Nanobody mutations against an archaeal death-on-curing toxin

The surface this nanobody covered was mostly helical, with greasy side chains set among polar and charged ones and a stretch of loop at one edge. It belongs to a type II toxin-antitoxin system toxin of the death-on-curing family, from a Candidatus Aenigmatarchaeota archaeon. All structures here were modelled, and every binding outcome is a prediction drawn from those models, with nothing measured.

Target: MTSHLTFENILELNRVLINQFGDGPAEIKDIGTLEFIIDKASMAKDIYREAAILLYEINTKHPFWGGNKRTAFEAAKIFLRSNNIKIKIDYDEALKFINKMASGKITYQKTLEWIKEIVVK

Starting nanobody: EVQLVESGGGLVQAGESLRLSCAASGSILFIDEMGWYRQPPGKQREGVAAIDKFDPPKYAESVKGRFAISKANAKNTVYLQMNSLRPEDTAVYYCKVLLVGVDYWGQGTQVTVSS

Structure prediction before any mutation:
């Protein structure tokens, strides 16, 4: 049974990350966009696709005024961990990948491939 | 803000046991690691034990075999079982929580072990 992140989980995550790192205002910009992303993610075929949708869509659609990159990354991480999937991440490499994704240089399919690569079997 | 509530400290005789507990408020989903540190009188704070979801518990060498860290599965609560206590275990014990990459600390609970 898949444990899904709620709208409230992701809102609180953004607030926590803004408070920790100061990446802009801790405010949602577009409620409807975040609701759509969560709904789309919950209908994914599997856990890896769900994580990739959370990461890709938050990072590219920017439902928040600030902290979209960090929120997208941490949401995917928390989702995988909450479903008992251990990941191993080099944070410097992850940041580079996520920056490329936010600038439009990484596709959803490449994001899914990356998610599968960071999983520890 | 994350709130940490420690309990279980006190005064005991050498050789006795104590069990510390630490309850964290907030979402369990955001907590990466929980653990215990201690600060002996006049010394720097040092790590004692840590637990996370995937890896085996970690212990300071000075407490291995005597202390055991555990986590309540359905709660944001971590325990430190301290057996065979020695006077050198006397310290303020602090709970630490790693929440989305940032450390949060409890207020501390005094453990005093008399000879």
């Amino acid at each position: 049974m898949t444990s899904h992140l709620t709208f409230e989980n992701i809102l609180e995550l953004n607030r926590v990350l803004i408070n920790q790192f100061g990446d802009g205002p801790a405010e949602i910009k577009d409620i409807g966009t975040l609701e759509f992303i969560i709904d789309k993610a919950s209908m994914a075929k599997d856990i890896y696709r769900e994580a990739a949708i959370l990461l890709y869509e938050i990072n590219t659609k920017h439902p928040f005024w600030g902290g979209n990159k960090r929120t997208a990354f941490e949401a995917a991480k928390i989702f995988l961990r909450s479903n008992n999937i251990k990941i191993k991440i080099d944070y410097d490499e992850a940041l580079k990948f996520i920056n490329k994704m936010a600038s439009g240089k990484i596709t959803y399919q490449k994001t899914l491939e990356w998610i599968k690569e960071i999983v520890v079997k | 803000e994350v709130q940490l509530v420690e309990s279980g400290g006190g005064l005991v005789q050498a050789g006795e046991s104590l069990r510390l507990s630490c309850a964290a408020s907030g979402s369990i989903l955001f907590i990466d690691e929980m653990g215990w540190y201690r600060q002996p009188p006049g010394k720097q704070r040092e790590g004692v034990a840590a637990i996370d979801k995937f890896d085996p518990p970690k212990y300071a060498e000075s407490v291995k075999g005597r202390f055991a860290i555990s986590k309540a599965n359905a709660k944001n609560t971590v325990y430190l079982q301290m057996n065979s206590l020695r006077p050198e275990d006397t310290a303020v014990y602090y709970c630490k929580v790693l929440l989305v990459g940032v450390d949060y600390w409890g207020q501390g609970t005094q453990v005093t072990v008399s000879s």

Residues are numbered sequentially along each chain, not by an antibody scheme. Every mutation was in the binder, and each trial was built on and compared with the current lead, initially the starting nanobody.

1. S27N and L99N went in together. Ser27 in CDR1 only grazed the target's Glu12, while Leu99 in CDR3 hydrogen-bonded through its backbone to the target's Gln20. In a word, the prediction was worse, and by a lot. The model could not place the variant reliably, so there were no new contacts to read and no way to divide the blame.

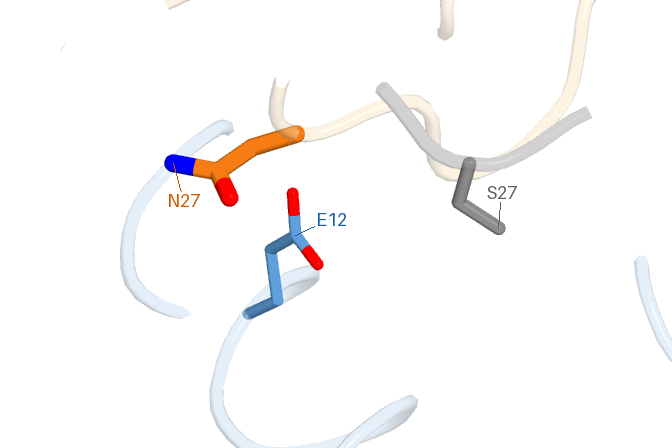
S27N near the target's Glu12, overlaid on the earlier pose, with the old side chain gray, the new one orange and target residues blue. The close-ups each come from a single predicted structure, whose polar contacts are dashed; the discussion ignores those that don't recur across predictions.

2. F30W was paired with L99Y. Phe30 in CDR1 lay against the target's Glu12, Leu13, Val16 and Ile78, and Leu99 had its backbone bond to Gln20. Once both were in the sequence, predicted affinity was lower. Trp30 reached the target's Asn9 but lost Val16, while Tyr99 touched Val16 and no longer bonded to Gln20. The bulkier rings may have shifted the loops, though either could have been responsible.

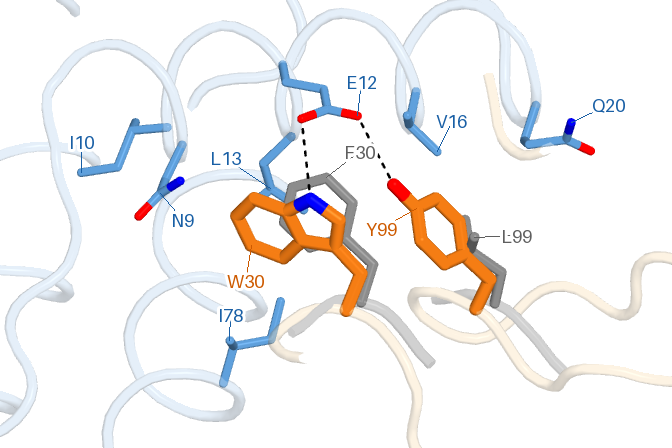
F30W and L99Y with target residues including Asn9, Leu13, Val16, Gln20 and Ile78.

3. L99P was tried alone, at the residue whose backbone held the target's Gln20. Bearing this substitution, the binder was predicted to bind much less strongly. No dependable complex emerged. Proline has no backbone NH and restricts the chain, so it plausibly disturbed the CDR3 shape behind that bond.

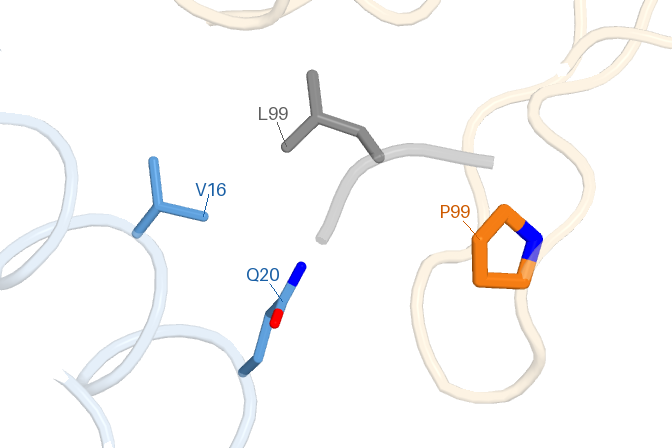
L99P overlaid on the earlier pose, beside the target's Val16 and Gln20.

4. V100L lengthened a CDR3 side chain that rested on the target's Leu13, Leu17 and Glu74. When it was introduced into the current lead, predicted binding improved. Leu100 kept all those partners and added the target's Val16. The extra carbon probably let it cover this largely hydrophobic patch more fully. This variant became the current lead.

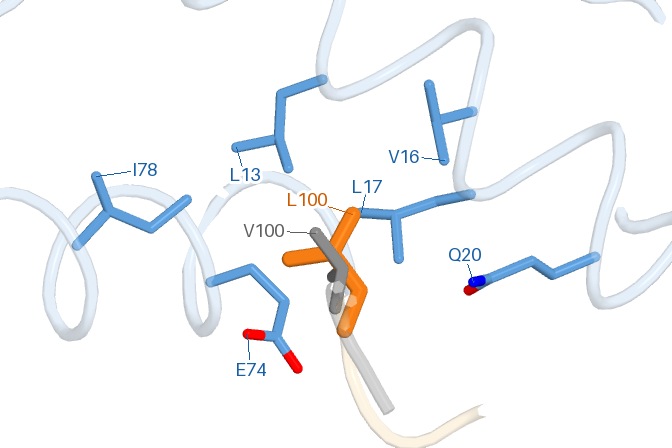
V100L among the target's Leu13, Val16, Leu17 and Glu74.

5. D55W was combined with L99P. Asp55 in CDR2 formed a salt bridge with the target's Lys86, and Leu99 bonded to Gln20. The sequence containing both was predicted to bind far more loosely, and its position on the target was uncertain. Tryptophan cannot make that salt bridge, but L99P had already been very damaging alone, so this said little about position 55.

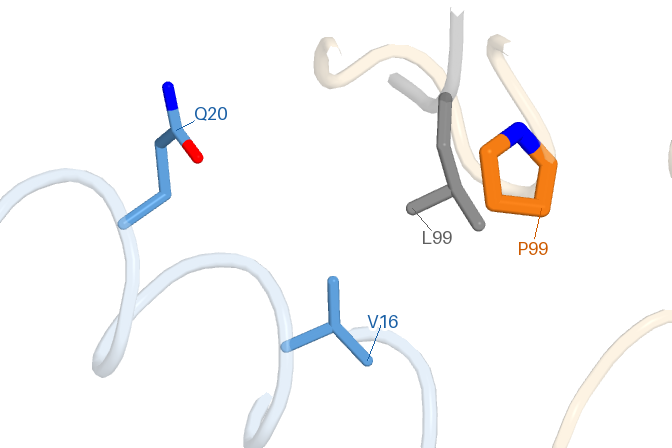
L99P beside the target's Val16 and Gln20.

6. F54M replaced a CDR2 ring that sat against the target's Arg81, Asn84, Ile85 and Lys86. With it introduced, what the model showed was much looser binding. Met54 retained only Asn84 and Lys86, and the binder's neighbouring Lys53 lost its hydrogen bond and packing with Asn84. A new contact between the binder's Val102 and the target's Phe21 did not compensate. A flexible chain seemed a poor substitute for a broad, flat ring here.

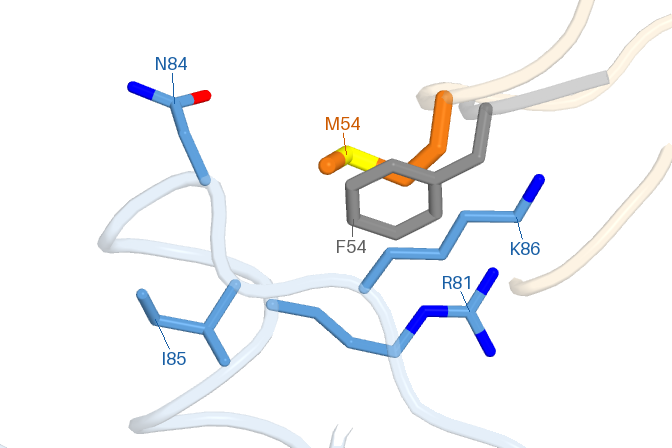
F54M with the target's Arg81, Asn84, Ile85 and Lys86.

7. L29R came with L100I. Leu29 in CDR1 touched the target's Asn9 and Ile78, and Leu100 covered Leu13, Val16, Leu17 and Glu74. My one-word summary of the prediction would be worse. Arg29 kept only Asn9, and Ile100 kept only Leu17 and Glu74. Both gave up hydrophobic partners, so either could explain the drop. Isoleucine branches close to the backbone, as valine does, and may have lacked leucine's reach.

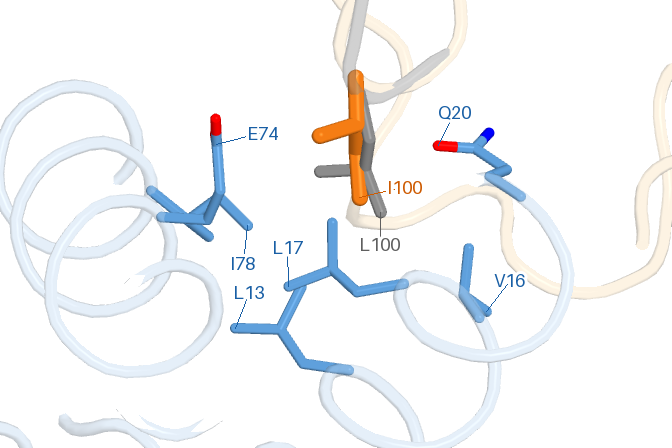
L100I with the target's Leu13, Val16, Leu17 and Glu74.

8. F54H put a smaller, more polar ring where the binder's phenylalanine met the target's Arg81 and Asn84 through Lys86. With it in the sequence, computed affinity was far lower. The model settled on no trustworthy arrangement. Read alongside the methionine result, this suggested that the site needed both the size and the hydrophobic face of phenylalanine.

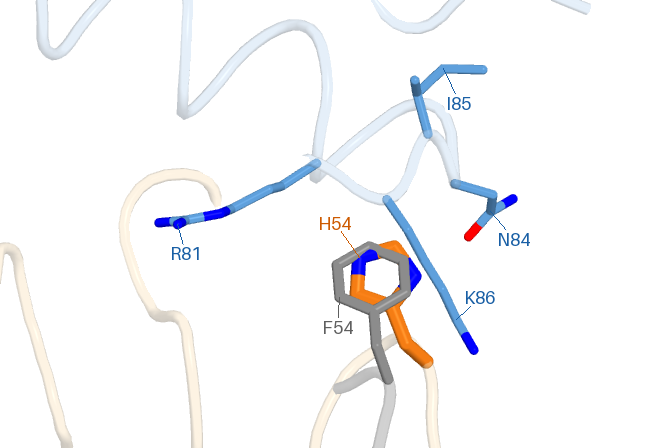
F54H with the target's Arg81, Asn84, Ile85 and Lys86.

9. F54D and D55E changed adjacent CDR2 residues, the ring lying between the target's Arg81 and Lys86 and the acid paired with Lys86. Carrying both, the binder was expected to bind much less strongly, and it could not be docked with confidence. Acids might look attractive beside those basic residues, but I suspect charge could not replace the ring's packing. The effect of D55E was not separated out.

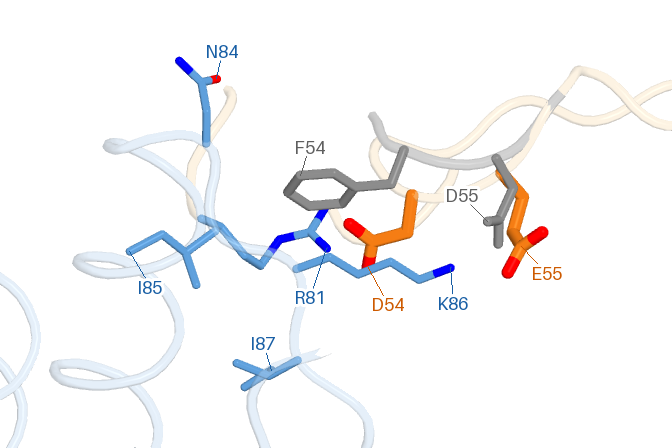
F54D and D55E overlaid on the earlier pose, near the target's Arg81, Asn84, Ile85 and Lys86.

10. F54Y added a hydroxyl to the ring that contacted the target's Arg81, Asn84, Ile85 and Lys86. When it went into the current lead, predicted binding declined. Tyr54 hydrogen-bonded to the backbone of Ile85 but lost Asn84, and the binder's Asp32 lost its salt bridge with the target's Lys77. Keeping the six-membered ring probably made this milder than methionine or histidine, yet accommodating the hydroxyl seemed to cost more than the new bond returned.

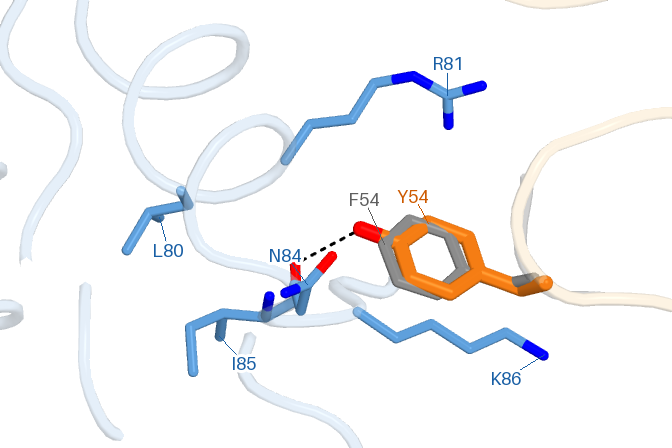
F54Y with the target's Arg81, Asn84, Ile85 and Lys86.

11. D32G and V102A trimmed side chains in different loops. Asp32 in CDR1 had a salt bridge to the target's Lys77 and a backbone hydrogen bond to Arg81, while Val102 in CDR3 leaned on Gln20. The sequence containing them was modelled as binding far more loosely, with no reliable placement. Lost side-chain contacts or a floppier CDR1 could have been the cause, but neither mutation was tested alone.

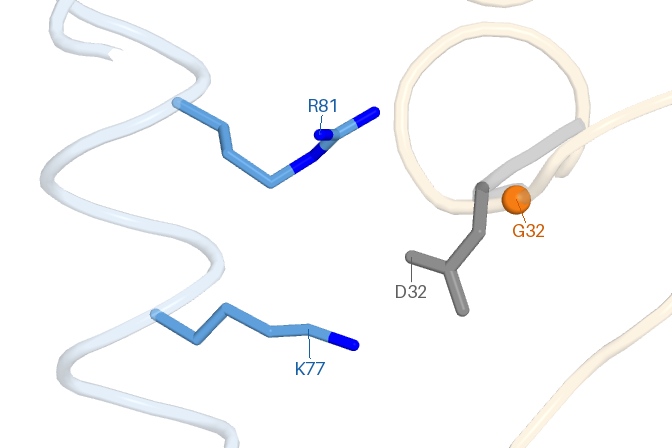
D32G overlaid on the earlier pose, near the target's Lys77 and Arg81.

12. S27P and D32E were both in CDR1. Ser27 hardly met the target's Glu12, and Asp32 had its links to Lys77 and Arg81. On introducing them, we saw tighter predicted binding. Pro27 nestled against the target's Glu12 and Val16. Glu32 kept the backbone bond to Arg81 but lost the salt bridge and sat near the like-charged Glu74. Proline's packing may have helped, but the contacts gave no reason to favor Glu32, and the two were not separated. Both were carried into the new lead.

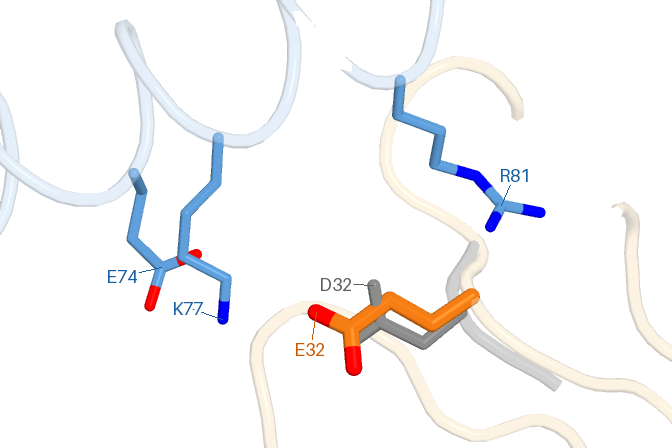
D32E with the target's Glu74, Lys77 and Arg81.

13. F30L swapped out the ring lying on the target's Glu12, Leu13, Val16 and Ile78. If I had to sum up the prediction briefly, it would be much worse. Leu30 still touched the three hydrophobic residues and lost only Glu12, a small change for so large a drop. Since the variant with the larger tryptophan had also fallen, I inferred that phenylalanine's particular shape mattered.

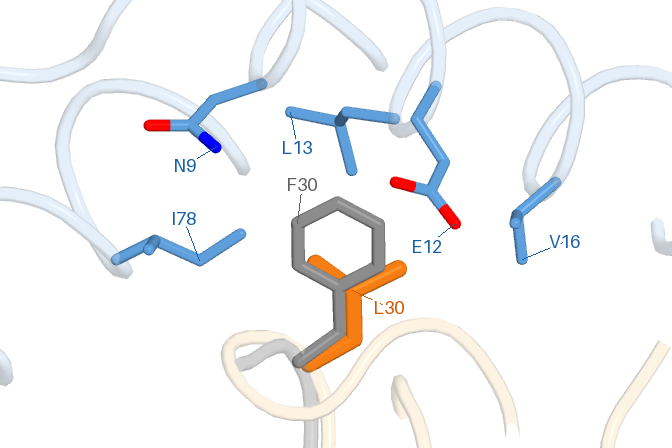
F30L with the target's Glu12, Leu13, Val16 and Ile78.

14. V102P altered the CDR3 residue resting against the target's Gln20. Once it was in place, expected affinity was much lower. The model offered no convincing complex. Proline may have bent the loop that also presented the binder's Leu99 and Leu100, although no contacts were available to check this.

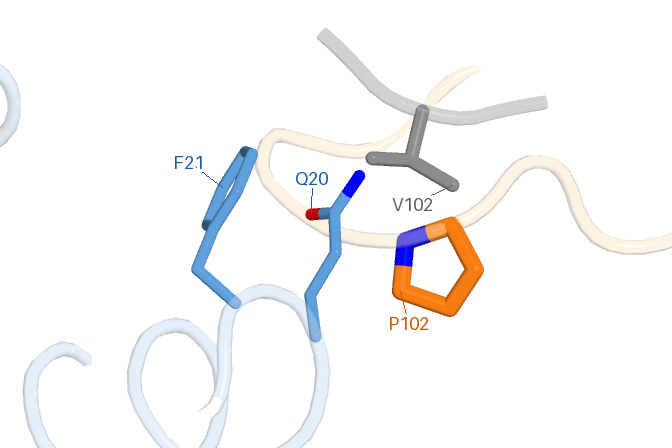
V102P beside the target's Gln20 and Phe21.

15. P27S restored the original serine, and I28V shortened its neighbour. Pro27 had lain against the target's Glu12 and Val16, whereas Ile28 had no consistent target contact. Bearing both substitutions, the binder was predicted to bind more strongly. Ser27 now hydrogen-bonded to Glu12, Val28 still had no steady partner, and the binder's framework Glu1 gained contact with Val16. Because serine had only brushed Glu12 earlier, Val28 or Glu32 may have helped reposition CDR1. Proline was evidently not essential, and this variant became the current lead.

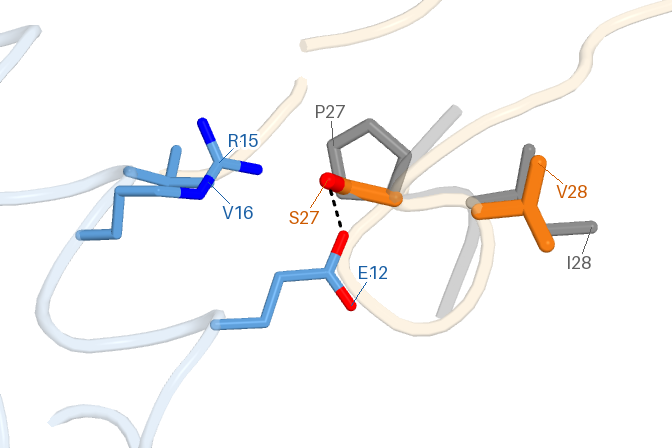
P27S and I28V near the target's Glu12, Arg15 and Val16.

16. L99K put a long, charged side chain on the residue whose backbone bonded to the target's Gln20. When it was added to the current lead, modelled binding declined sharply. Lys99 only skimmed Val16 and Gln20. The binder's Glu1 also lost Val16, and its Ile31 lost a backbone hydrogen bond to the target's Arg81. Given the other replacements here, leucine probably helped hold CDR3 in shape, even though its direct bond used only the backbone.

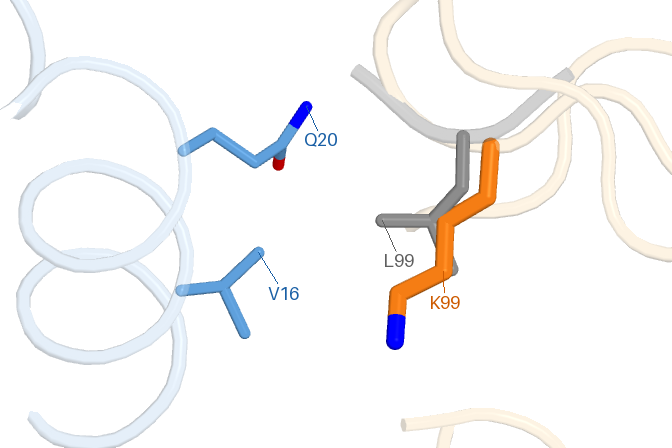
L99K beside the target's Val16 and Gln20.

17. F30Y and F54Y added a hydroxyl to each ring, Phe30 on the target's Glu12, Leu13, Val16 and Ile78, and Phe54 on Arg81 and Asn84 through Lys86. The sequence containing both was predicted to bind far more loosely, and no credible binding mode was found. F54Y alone had cost less, hinting that Tyr30 added to the damage, though that comparison involved an earlier lead.

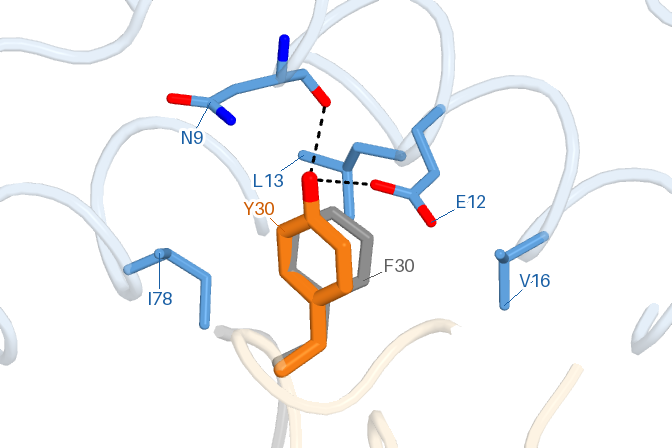
F30Y with the target's Asn9, Glu12, Leu13, Val16 and Ile78.

18. L29D was joined with F54M. Leu29 contacted the target's Asn9 and Ile78, and Phe54 lay on Arg81 and the adjoining loop. With these introduced, the forecast was much looser binding. The binder's orientation was unresolved. F54M had been very costly alone, so although an acid seemed ill suited to Ile78, its own contribution was unknown.

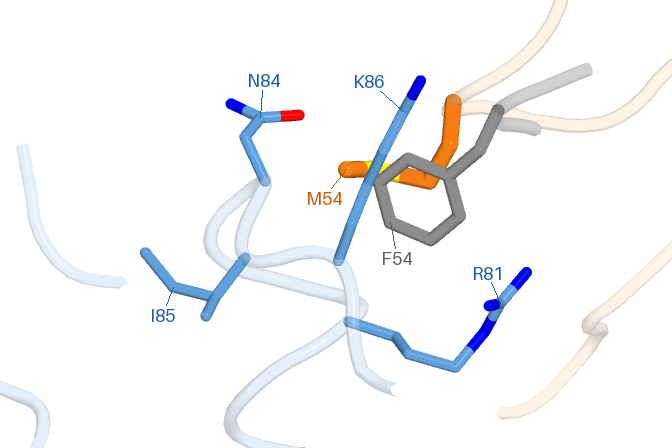
F54M with the target's Arg81, Asn84, Ile85 and Lys86.

19. F30E and F54A removed both rings, one from the target's Glu12, Leu13, Val16 and Ile78 and the other from Arg81, Asn84, Ile85 and Lys86. In short, the prediction was far worse. Nothing reliable could be said about the new contacts. Glutamate would have brought charge onto a greasy patch beside the target's Glu12, and alanine would have left most of the other site bare, so both probably contributed.

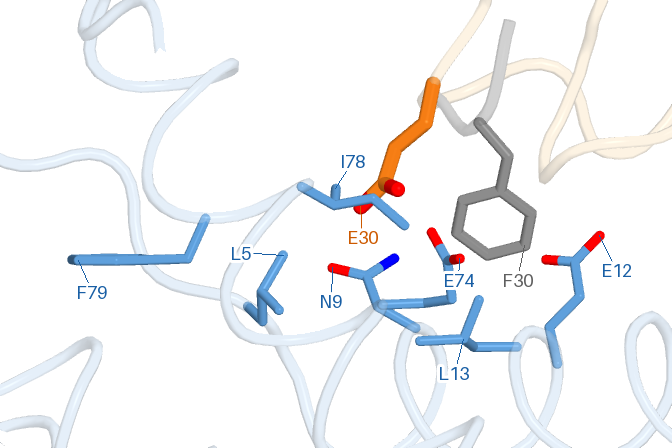
F30E overlaid on the earlier pose, with target residues including Glu12, Leu13, Glu74 and Ile78.

The best design overall came from trial 15 and differed from the start by I28V, D32E and V100L. Its interface was modelled with confidence, and its predicted binding was far better than the starting nanobody's.

Final nanobody: EVQLVESGGGLVQAGESLRLSCAASGSVLFIEEMGWYRQPPGKQREGVAAIDKFDPPKYAESVKGRFAISKANAKNTVYLQMNSLRPEDTAVYYCKVLLLGVDYWGQGTQVTVSS

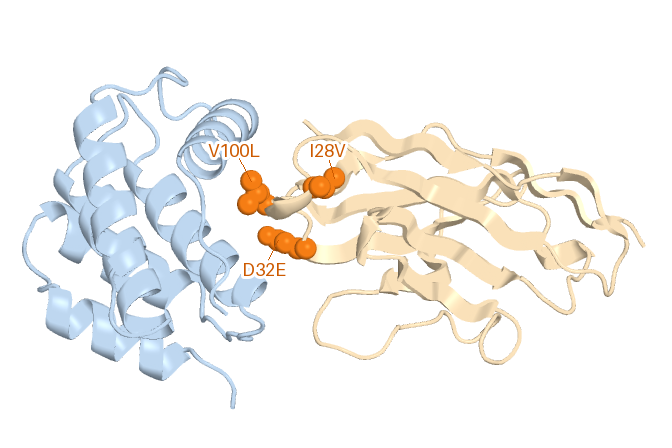
The final complex, with the target pale blue, the binder pale orange and side chains that differ from the start as orange spheres.

What the predictions favored against this target was closely fitted hydrophobic packing. The binder's Phe30 and Leu100 shared the target's patch around Leu13 and Val16, with Leu29 on Asn9 and Ile78, while Phe54 covered Arg81 and the loop from Asn84 to Lys86. Phenylalanine was preferred at both 30 and 54, and leucine at 100, where V100L was the only gain traceable to one mutation. In CDR3, the models also favored keeping Leu99 and Val102 against the target's Gln20.

Polar contacts surrounded that core: the binder's Ser27 with the target's Glu12, the backbones of Ile31 and Glu32 with Arg81, Lys53 with Arg81 and Asn84, Asp55 with Lys86, and Tyr104 with Gln20. Their individual worth was not isolated, and the salt bridge to Lys77 appeared dispensable. Val28 and Glu32 are reasonable to keep, though each arrived alongside another mutation. The predictions argued against proline at 99 or 102, lysine at 99, and smaller or more polar replacements for either phenylalanine, and more tentatively against extra bulk at 30 or charge at 29.